A nanobody against a Sel1 repeat from Enterobacteriaceae

The target, a Sel1 repeat: MTIRRPGISNRSSAISRTGYSEYWAGMLFLNGEQGFIEKNKQKALHWLNLSCTEGFDTGCEEFDKLTNG

The starting nanobody, numbered sequentially along its chain: QVQLQESGGGLVQAGGSLRLSCKASGIILSMGLITWYRQAPGKERELVALIIEDDETYTVDSVKGRFTISRDNVQNTVYLEMNNLKPEDTAVYYCNAFSSRPPGEYWGQGTQVTVSS

A model of the two together, with the target as the first chain:
């Protein structure tokens, strides 16, 4: 199973706005919120991958950062 | 056209209960990140609870065990059940949605909750 899909991006402007809520869910787990949400890299990767697959390029960028570096 | 409408606020005595509703049109709340915020007079708006697309829920420590967020996908509505209310819970409560369809951030107009001692 791959956590990300290399080379997949959608250049349509309508699709660049898809995956928006999933991106924010990913960022919540990536950063955490003190007293509220604990950081969780695995959940962050899950939601960012979904964001990316739906065509939100920023989700792909954040996913790549977490997996490559 | 996207609209979020909160309801269920009001005046309640300390120790009482209220259930707030956030009904949506123009977006599908089951496909969004839905958050309840509150803002007391003279204070910054603060996050209270949120529910994620997979029905995972989170509440801030100050209301944990007293407030529960939930969602009804058939009615396209998110709820905040508030129990054992305290005067410090007095605030305007706002529903916020980060939606993927249509993409964007959306806010309701707020509903007043007043807890008397």
């Amino acid at each position: 199973m791959t956590i990300r899909r290399p080379g997949i991006s959608n250049r349509s402007s309508a699709i660049s706005r898809t995956g928006y809520s999933e991106y924010w869910a990913g960022m919540l787990f990536l950063n955490g919120e003190q007293g509220f949400i604990e950081k969780n890299k695995q959940k962050a990767l899950h939601w960012l991958n979904l964001s990316c697959t739906e065509g939100f390029d920023t989700g792909c960028e954040e996913f790549d950062k977490l997996t490559n570096g | 056209q996207v609209q979020l409408q909160e309801s269920g606020g009001g005046l309640v005595q300390a120790g009482g209960s209220l259930r707030l509703s956030c009904k949506a049109s123009g977006i599908i709340l089951s496909m969004g990140l839905i958050t309840w915020y509150r803002q007391a007079p003279g204070k910054e708006r603060e996050l209270v609870a949120l529910i994620i697309e997979d029905d995972e829920t989170y509440t801030v420590d100050s209301v944990k065990g007293r407030f529960t967020i939930s969602r009804d996908n058939v009615q396209n509505t998110v709820y905040l059940e508030m129990n054992n209310l305290k005067p410090e819970d007095t605030a305007v409560y706002y529903c916020n949605a980060f939606s993927s369809r249509p993409p964007g951030e959306y806010w309701g107009q707020g509903t007043q909750v007043t807890v008397s001692s």

All structures and effects on binding described here were computed, and it would take experiments to confirm them.

The first mutant carried Leu50→Pro in the binder's CDR2, and it was predicted to impair binding severely. Leu50 had rested against the target's Leu28 and Phe36, whereas the mutant could not be placed on the target reliably. Proline has less reach and no backbone NH, so it may have both weakened this hydrophobic contact and distorted the strand. The starting design remained the template.

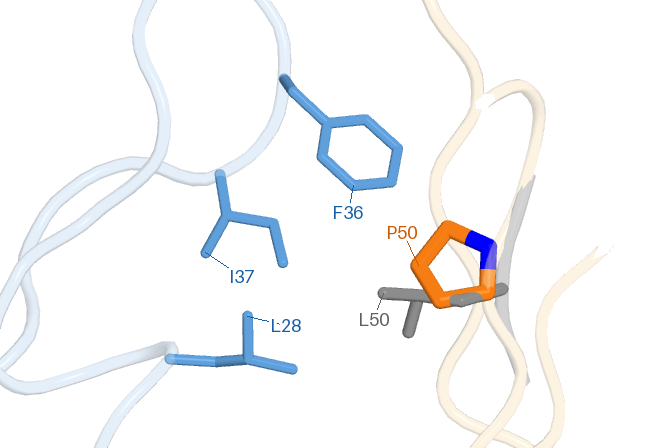
Leu50→Pro, overlaid on the earlier pose near the target's Leu28, Phe36 and Ile37, with the old side chain gray, the new one orange and target residues blue. Dashes in these pictures mark polar contacts in a single prediction; some don't hold up in repeat predictions, and the text doesn't count them.

In CDR3, Ser99→Asp was predicted to impair binding. The serine had only grazed the target's Tyr20 and Ser21, yet the aspartate left the model without a dependable pose. So light a contact explains little, though a larger, charged side chain might have unsettled the loop.

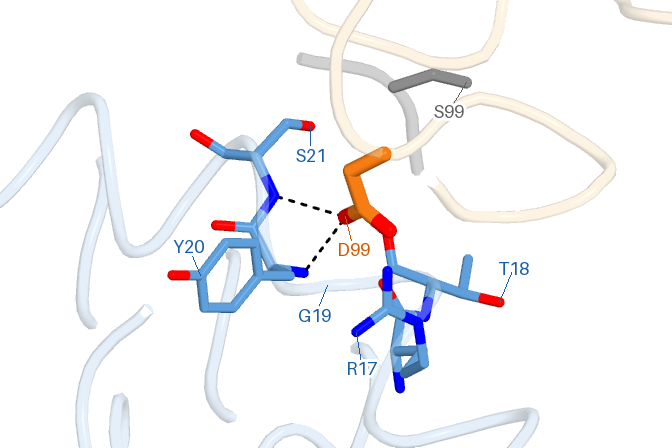
Ser99→Asp beside the target's stretch from Arg17 to Ser21.

One residue along, Ser100→Gly also impaired predicted binding. Ser100 had hydrogen-bonded to the backbone of the target's Tyr20 and Ser21 and to the side chains of Ser21 and Glu22, near the start of a helix. With glycine, no clear binding arrangement emerged. Losing the hydroxyl probably removed an anchor for CDR3.

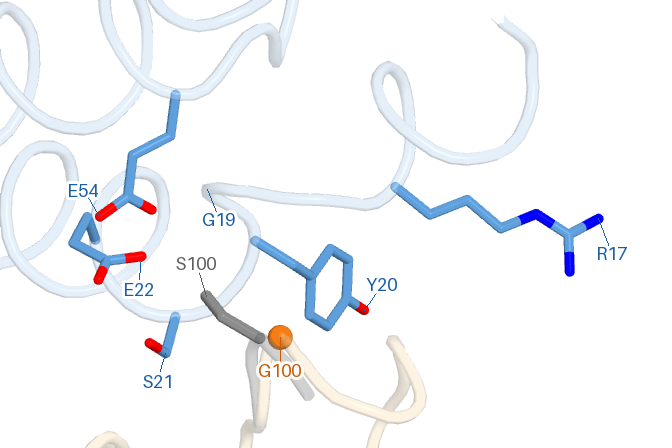
Ser100→Gly, overlaid on the earlier pose, with target residues including Tyr20, Ser21 and Glu22.

Back in CDR2, Ile52→Leu was predicted to improve binding. Both side chains lay against the target's Phe29 and Trp47, and elsewhere the binder's Pro103 picked up a contact with the target's Ile8. Leucine branches one carbon farther from the backbone, which may have suited the two aromatic rings better. This mutant became the template.

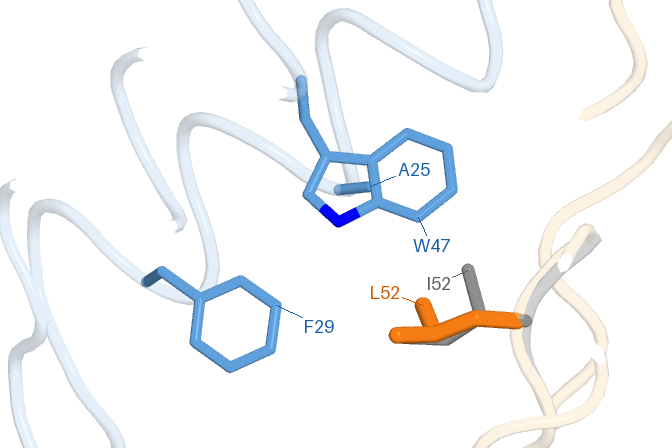
Ile52→Leu near the target's Ala25, Phe29 and Trp47, with the old binder overlaid on the new pose.

The next mutant combined Glu53→Pro in CDR2 with Phe98→Tyr in CDR3, and the pair was predicted to improve binding. In the template, Glu53 had formed a salt bridge with the target's Arg17 and a hydrogen bond with Ser21, and had touched Trp47, but it also sat against the like-charged Glu22. Proline gave up those polar interactions and nestled against Ser21, Ala25 and Trp47.

Tyr98 kept the phenylalanine's contacts with the target's Tyr20 and Trp24, though not with Ile3 or Ser21. The binder also lost the bond from Ser100 to Glu22 and the contact from Pro103 to Ile8. Relief of charge repulsion was a plausible source of the gain, but neither substitution was tested alone. Both were carried into the template.

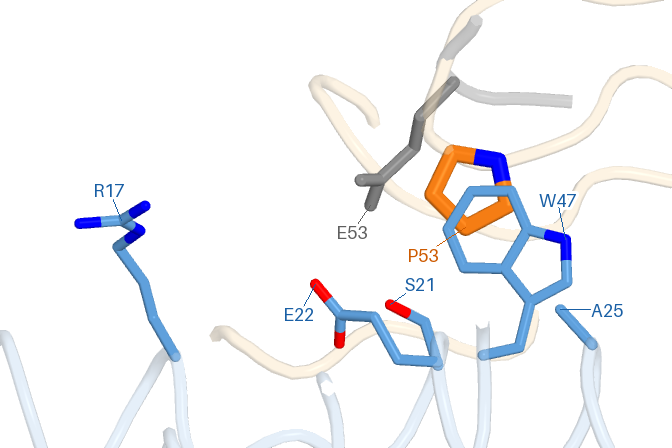
Glu53→Pro among the target's Arg17, Ser21, Glu22, Ala25 and Trp47.

Three substitutions in CDR3, Tyr98→Gly, Ser100→Asp and Arg101→Tyr, were together predicted to impair binding. Glycine removed the ring that had lain against the target's Tyr20 and Trp24. Asp100 hydrogen-bonded to the target backbone from Gly19 to Ser21, but brought a negative charge close to Glu22. Position 101 went from a marginal contact to no lasting one, and the binder's Met31 lost its backbone hydrogen bond to Ser21. The missing ring and the repulsion were both likely costs, and the template stayed as it was.

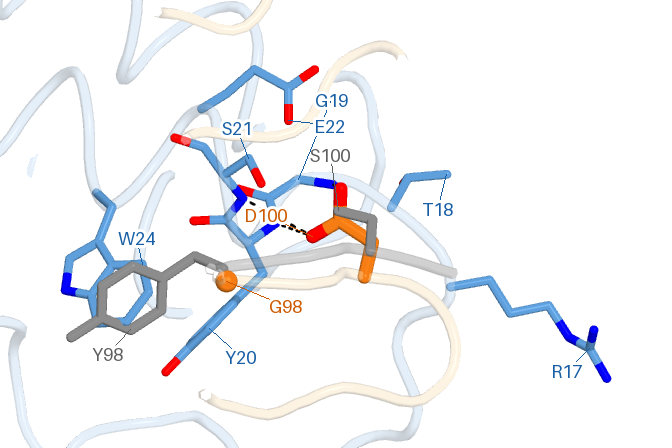
Ser100→Asp and Tyr98→Gly near the target's Tyr20, Ser21, Glu22 and Trp24, with the old binder overlaid on the new pose.

With Tyr58→Met in CDR2 and Ser99→Phe in CDR3, predicted binding was greatly impaired. Methionine still covered the target's Phe29, Phe36 and Ile37, but could not make the tyrosine's hydrogen bond to Lys43. Phe99, for all its size, only skimmed Tyr20 and Ser21. The binder's Tyr98 and Ser100 gained contacts, while Met31 lost its bond to Ser21 and Pro53 left Ala25. The missing hydroxyl at 58 may have mattered, as may the bulk at 99.

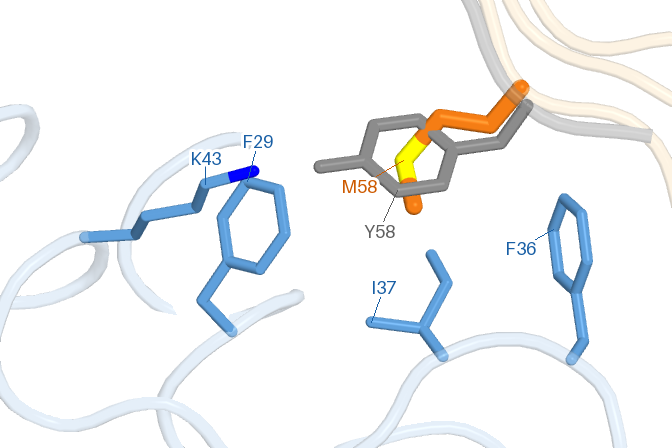
Tyr58→Met beside the target's Phe29, Phe36, Ile37 and Lys43.

A mutant with Pro53→Thr, Tyr58→Lys and Ser99→Tyr was predicted to impair binding sharply. Its pose was too uncertain for new contacts to be read. It had given up the proline that fitted against the target's Ala25 and Trp47, and had put a positive charge where Tyr58 met hydrophobic residues and the target's own Lys43. That lysine looked chemically ill suited, although any of the three substitutions could have contributed.

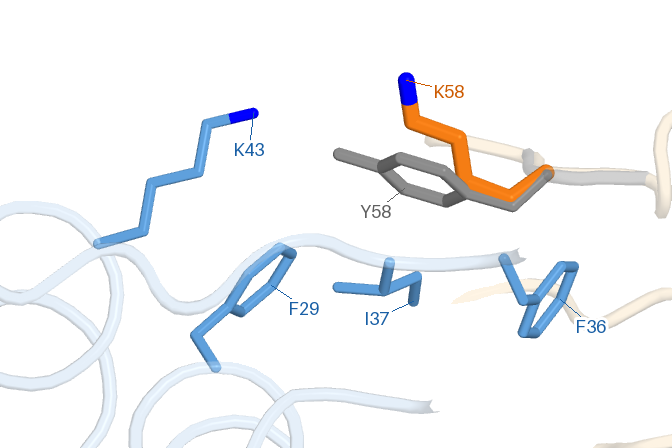
Tyr58→Lys, overlaid on the earlier pose near the target's Phe29, Phe36, Ile37 and Lys43.

Next came Leu50→Ile, Thr59→Leu and Ser100→Ala, which were predicted to impair binding. Isoleucine preserved the contacts with the target's Leu28 and Phe36, and Leu59 brushed Phe36 much as threonine had. The clearest difference was at position 100, where alanine lost the hydrogen bonds to Tyr20 and Ser21 and the contact with Arg17. Like the glycine mutant, this suggested a need for a polar side chain there.

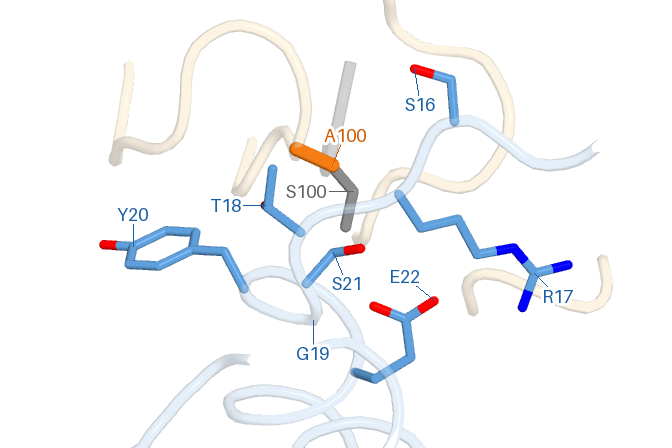
Ser100→Ala beside the target's stretch from Ser16 to Glu22.

Pairing Thr59→Leu with Ser99→Gln impaired binding in the prediction as well. Before and after, position 59 lay at the fringe of the target's Phe36, and position 99 at the fringe of Tyr20 and Ser21. The contacts did not account for the loss.

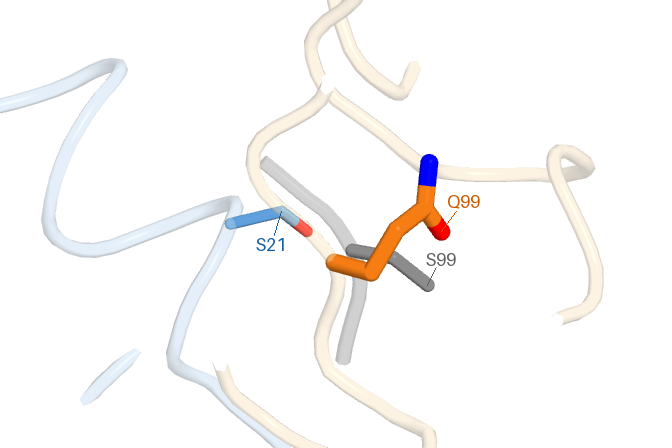
Ser99→Gln near the target's Ser21.

The combination of Thr57→Ile, Ser99→Ala and Ser100→Asn was predicted to improve binding. Position 57, in CDR2, had no persistent contact with the target either way, and Ala99 only grazed Tyr20. Asn100 no longer leaned on Arg17, but it kept the hydrogen bonds to Ser21 and to the backbone of Tyr20 and Ser21, and added bonds to Thr18 and Glu22.

An amide can both donate and accept hydrogen bonds without carrying a charge, which would suit a site next to a glutamate. That made asparagine an attractive explanation, though its effect was never separated from the others. All three substitutions entered the template.

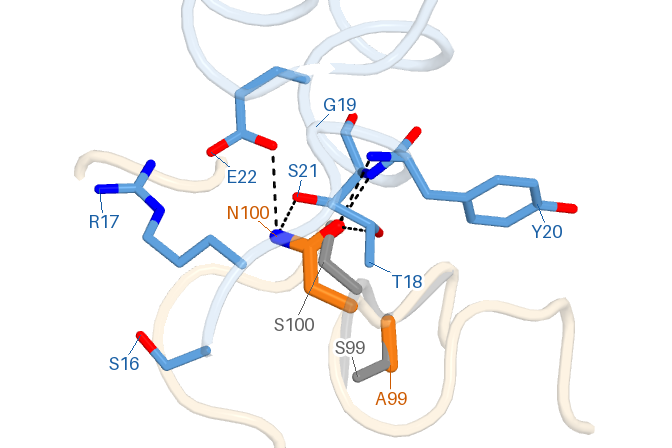
Ser100→Asn and Ser99→Ala alongside the target's Thr18, Tyr20, Ser21 and Glu22.

On that template, Asp54→Ser in CDR2 with Ala99→His was predicted to impair binding by a wide margin. Ser54 still touched the target's Trp47, and His99 made only glancing contact with Tyr20 and Ser21. The binder's Pro53, however, came away from Ser21 and Ala25, even as Asp61 gained a backbone hydrogen bond to Gly35 and Asn100 met Gly19. A less snug CDR2 might have been the cost, but either substitution could have caused it.

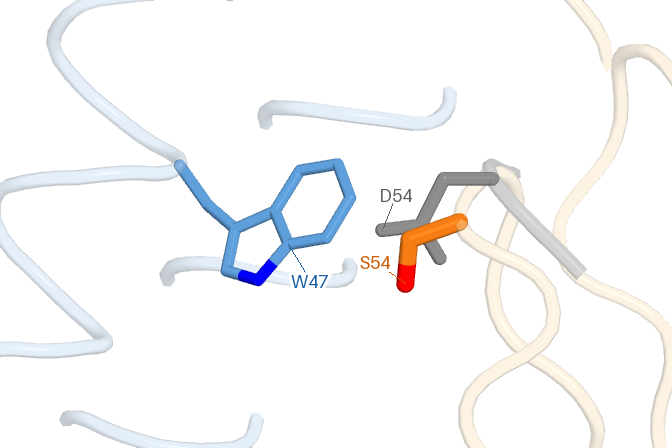
Asp54→Ser next to the target's Trp47.

Predicted binding was also impaired by Thr59→Leu together with Ala99→Met. Leu59 lost the threonine's faint contact with the target's Phe36, and methionine merely brushed Tyr20 and Ser21. These small differences offered no clear explanation, although once again a residue larger than serine at 99 had appeared in a poorer mutant.

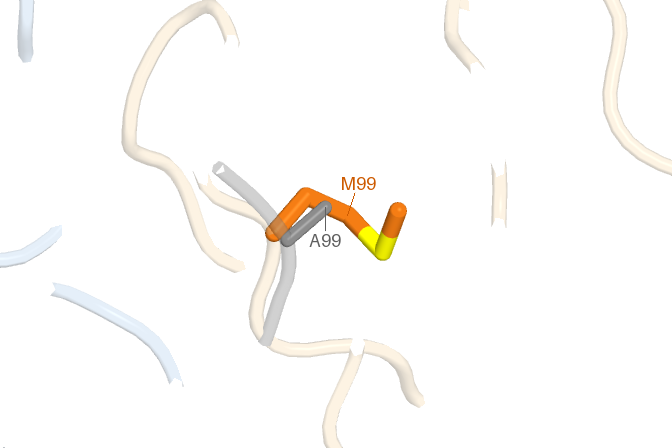
Ala99→Met, with the old binder overlaid on the new pose and no target residue near enough to be drawn.

Two prolines in CDR3, Tyr98→Pro and Gly104→Pro, were predicted to impair binding heavily. Pro98 lost the contacts with the target's Tyr20 and Trp24, Pro104 no longer reached Tyr20, and the whole binder shifted. Its Leu33 found new contacts at Ser21 and Ala25, but Met31 lost its bond to Ser21, Pro53 left Ala25, and Asn100 lost its bond to the Tyr20 backbone. Removing the aromatic ring while constraining the loop probably disturbed several interactions at once.

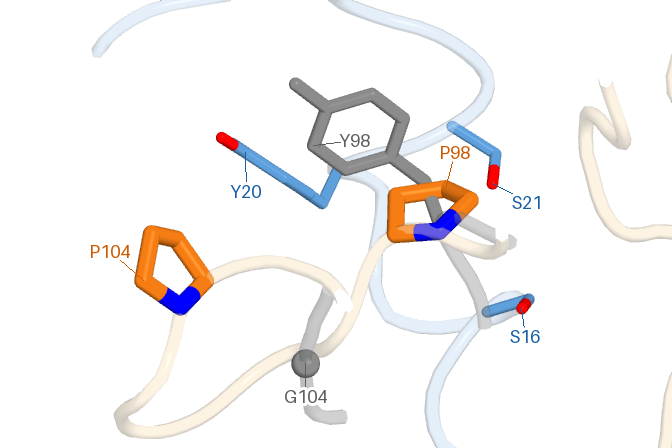
Tyr98→Pro and Gly104→Pro near the target's Ser16, Tyr20 and Ser21, with the old binder overlaid on the new pose.

On its own, Tyr58→Pro was predicted to impair binding. Proline scarcely reached the target's Phe29 and Ile37, and it lost both Phe36 and the hydrogen bond to Lys43. Nearby, the binder's Leu50 moved from Phe36 to Ile37, and Glu46 came against Phe36. This rearrangement apparently could not replace the tyrosine, though proline may also have strained the backbone.

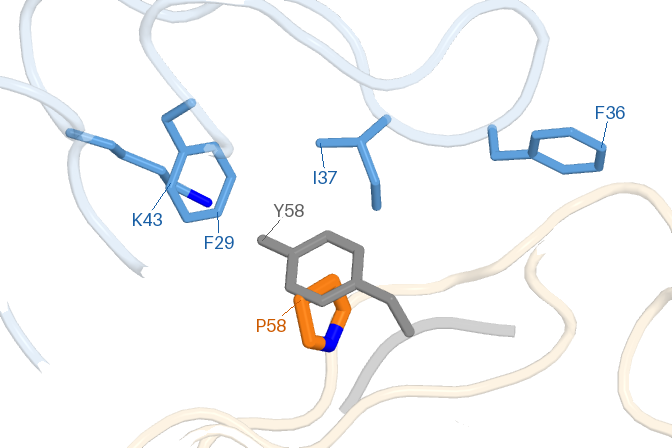
Tyr58→Pro with the target's Phe29, Phe36, Ile37 and Lys43.

For Tyr58→Ser with Thr59→Asn, the prediction was again impaired binding. Serine touched the target's Phe36 but not Phe29, Ile37 or Lys43, while Asn59 stayed at the edge of Phe36. Taken with the methionine mutant, this suggested that position 58 benefited from having both a broad hydrophobic surface and a hydroxyl held far enough out to reach the lysine.

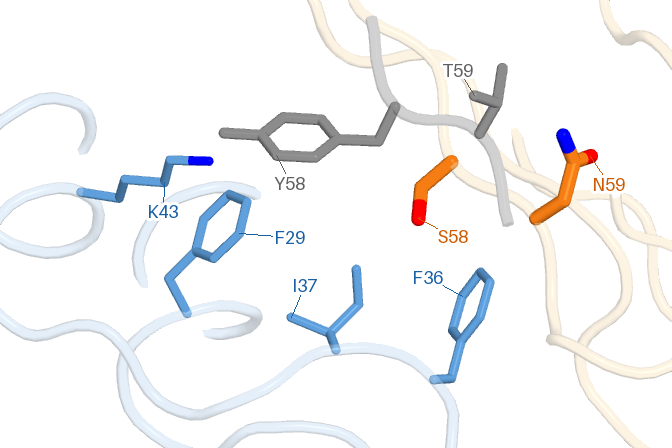
Tyr58→Ser and Thr59→Asn near the target's Phe29, Phe36, Ile37 and Lys43.

The best design overall was therefore the template carrying Ile52→Leu, Glu53→Pro, Thr57→Ile, Phe98→Tyr, Ser99→Ala and Ser100→Asn. It was predicted to bind far better than the starting nanobody, and its interface was modelled with confidence.

Its sequence was: QVQLQESGGGLVQAGGSLRLSCKASGIILSMGLITWYRQAPGKERELVALILPDDEIYTVDSVKGRFTISRDNVQNTVYLEMNNLKPEDTAVYYCNAYANRPPGEYWGQGTQVTVSS

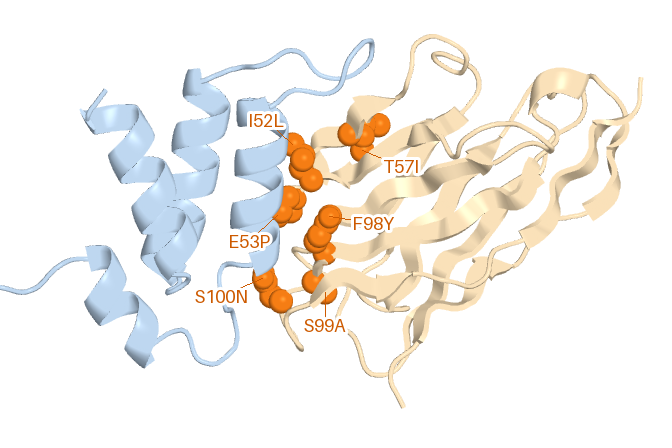
The final complex, with the target pale blue, the binder pale orange and the side chains that differ from the start shown as orange spheres.

So what did this target want from a binder? The predictions favored hydrophobic cover over its Leu28, Phe29, Phe36, Ile37 and Trp47, supplied by the binder's Leu50, Leu52 and Tyr58, with Leu47 and Val60 helping from the framework. Tyrosine fared best at 58, where it also bonded to the target's Lys43, alongside a salt bridge from the binder's Glu56. At 53, a compact, uncharged proline fitted against the target's Ala25 and Trp47.

In CDR3, the predictions favored an aromatic ring at 98 against the target's Tyr20 and Trp24, a small alanine or serine at 99, and a neutral hydrogen-bonding side chain at 100, where asparagine reached Thr18, Tyr20, Ser21 and Glu22. They argued against negative charge near the target's Glu22, larger residues at 99, loss of the polar group at 100, and proline at 50, 58 or 98. Much of this came from substitutions made together, so it said more about these combinations than about any single residue.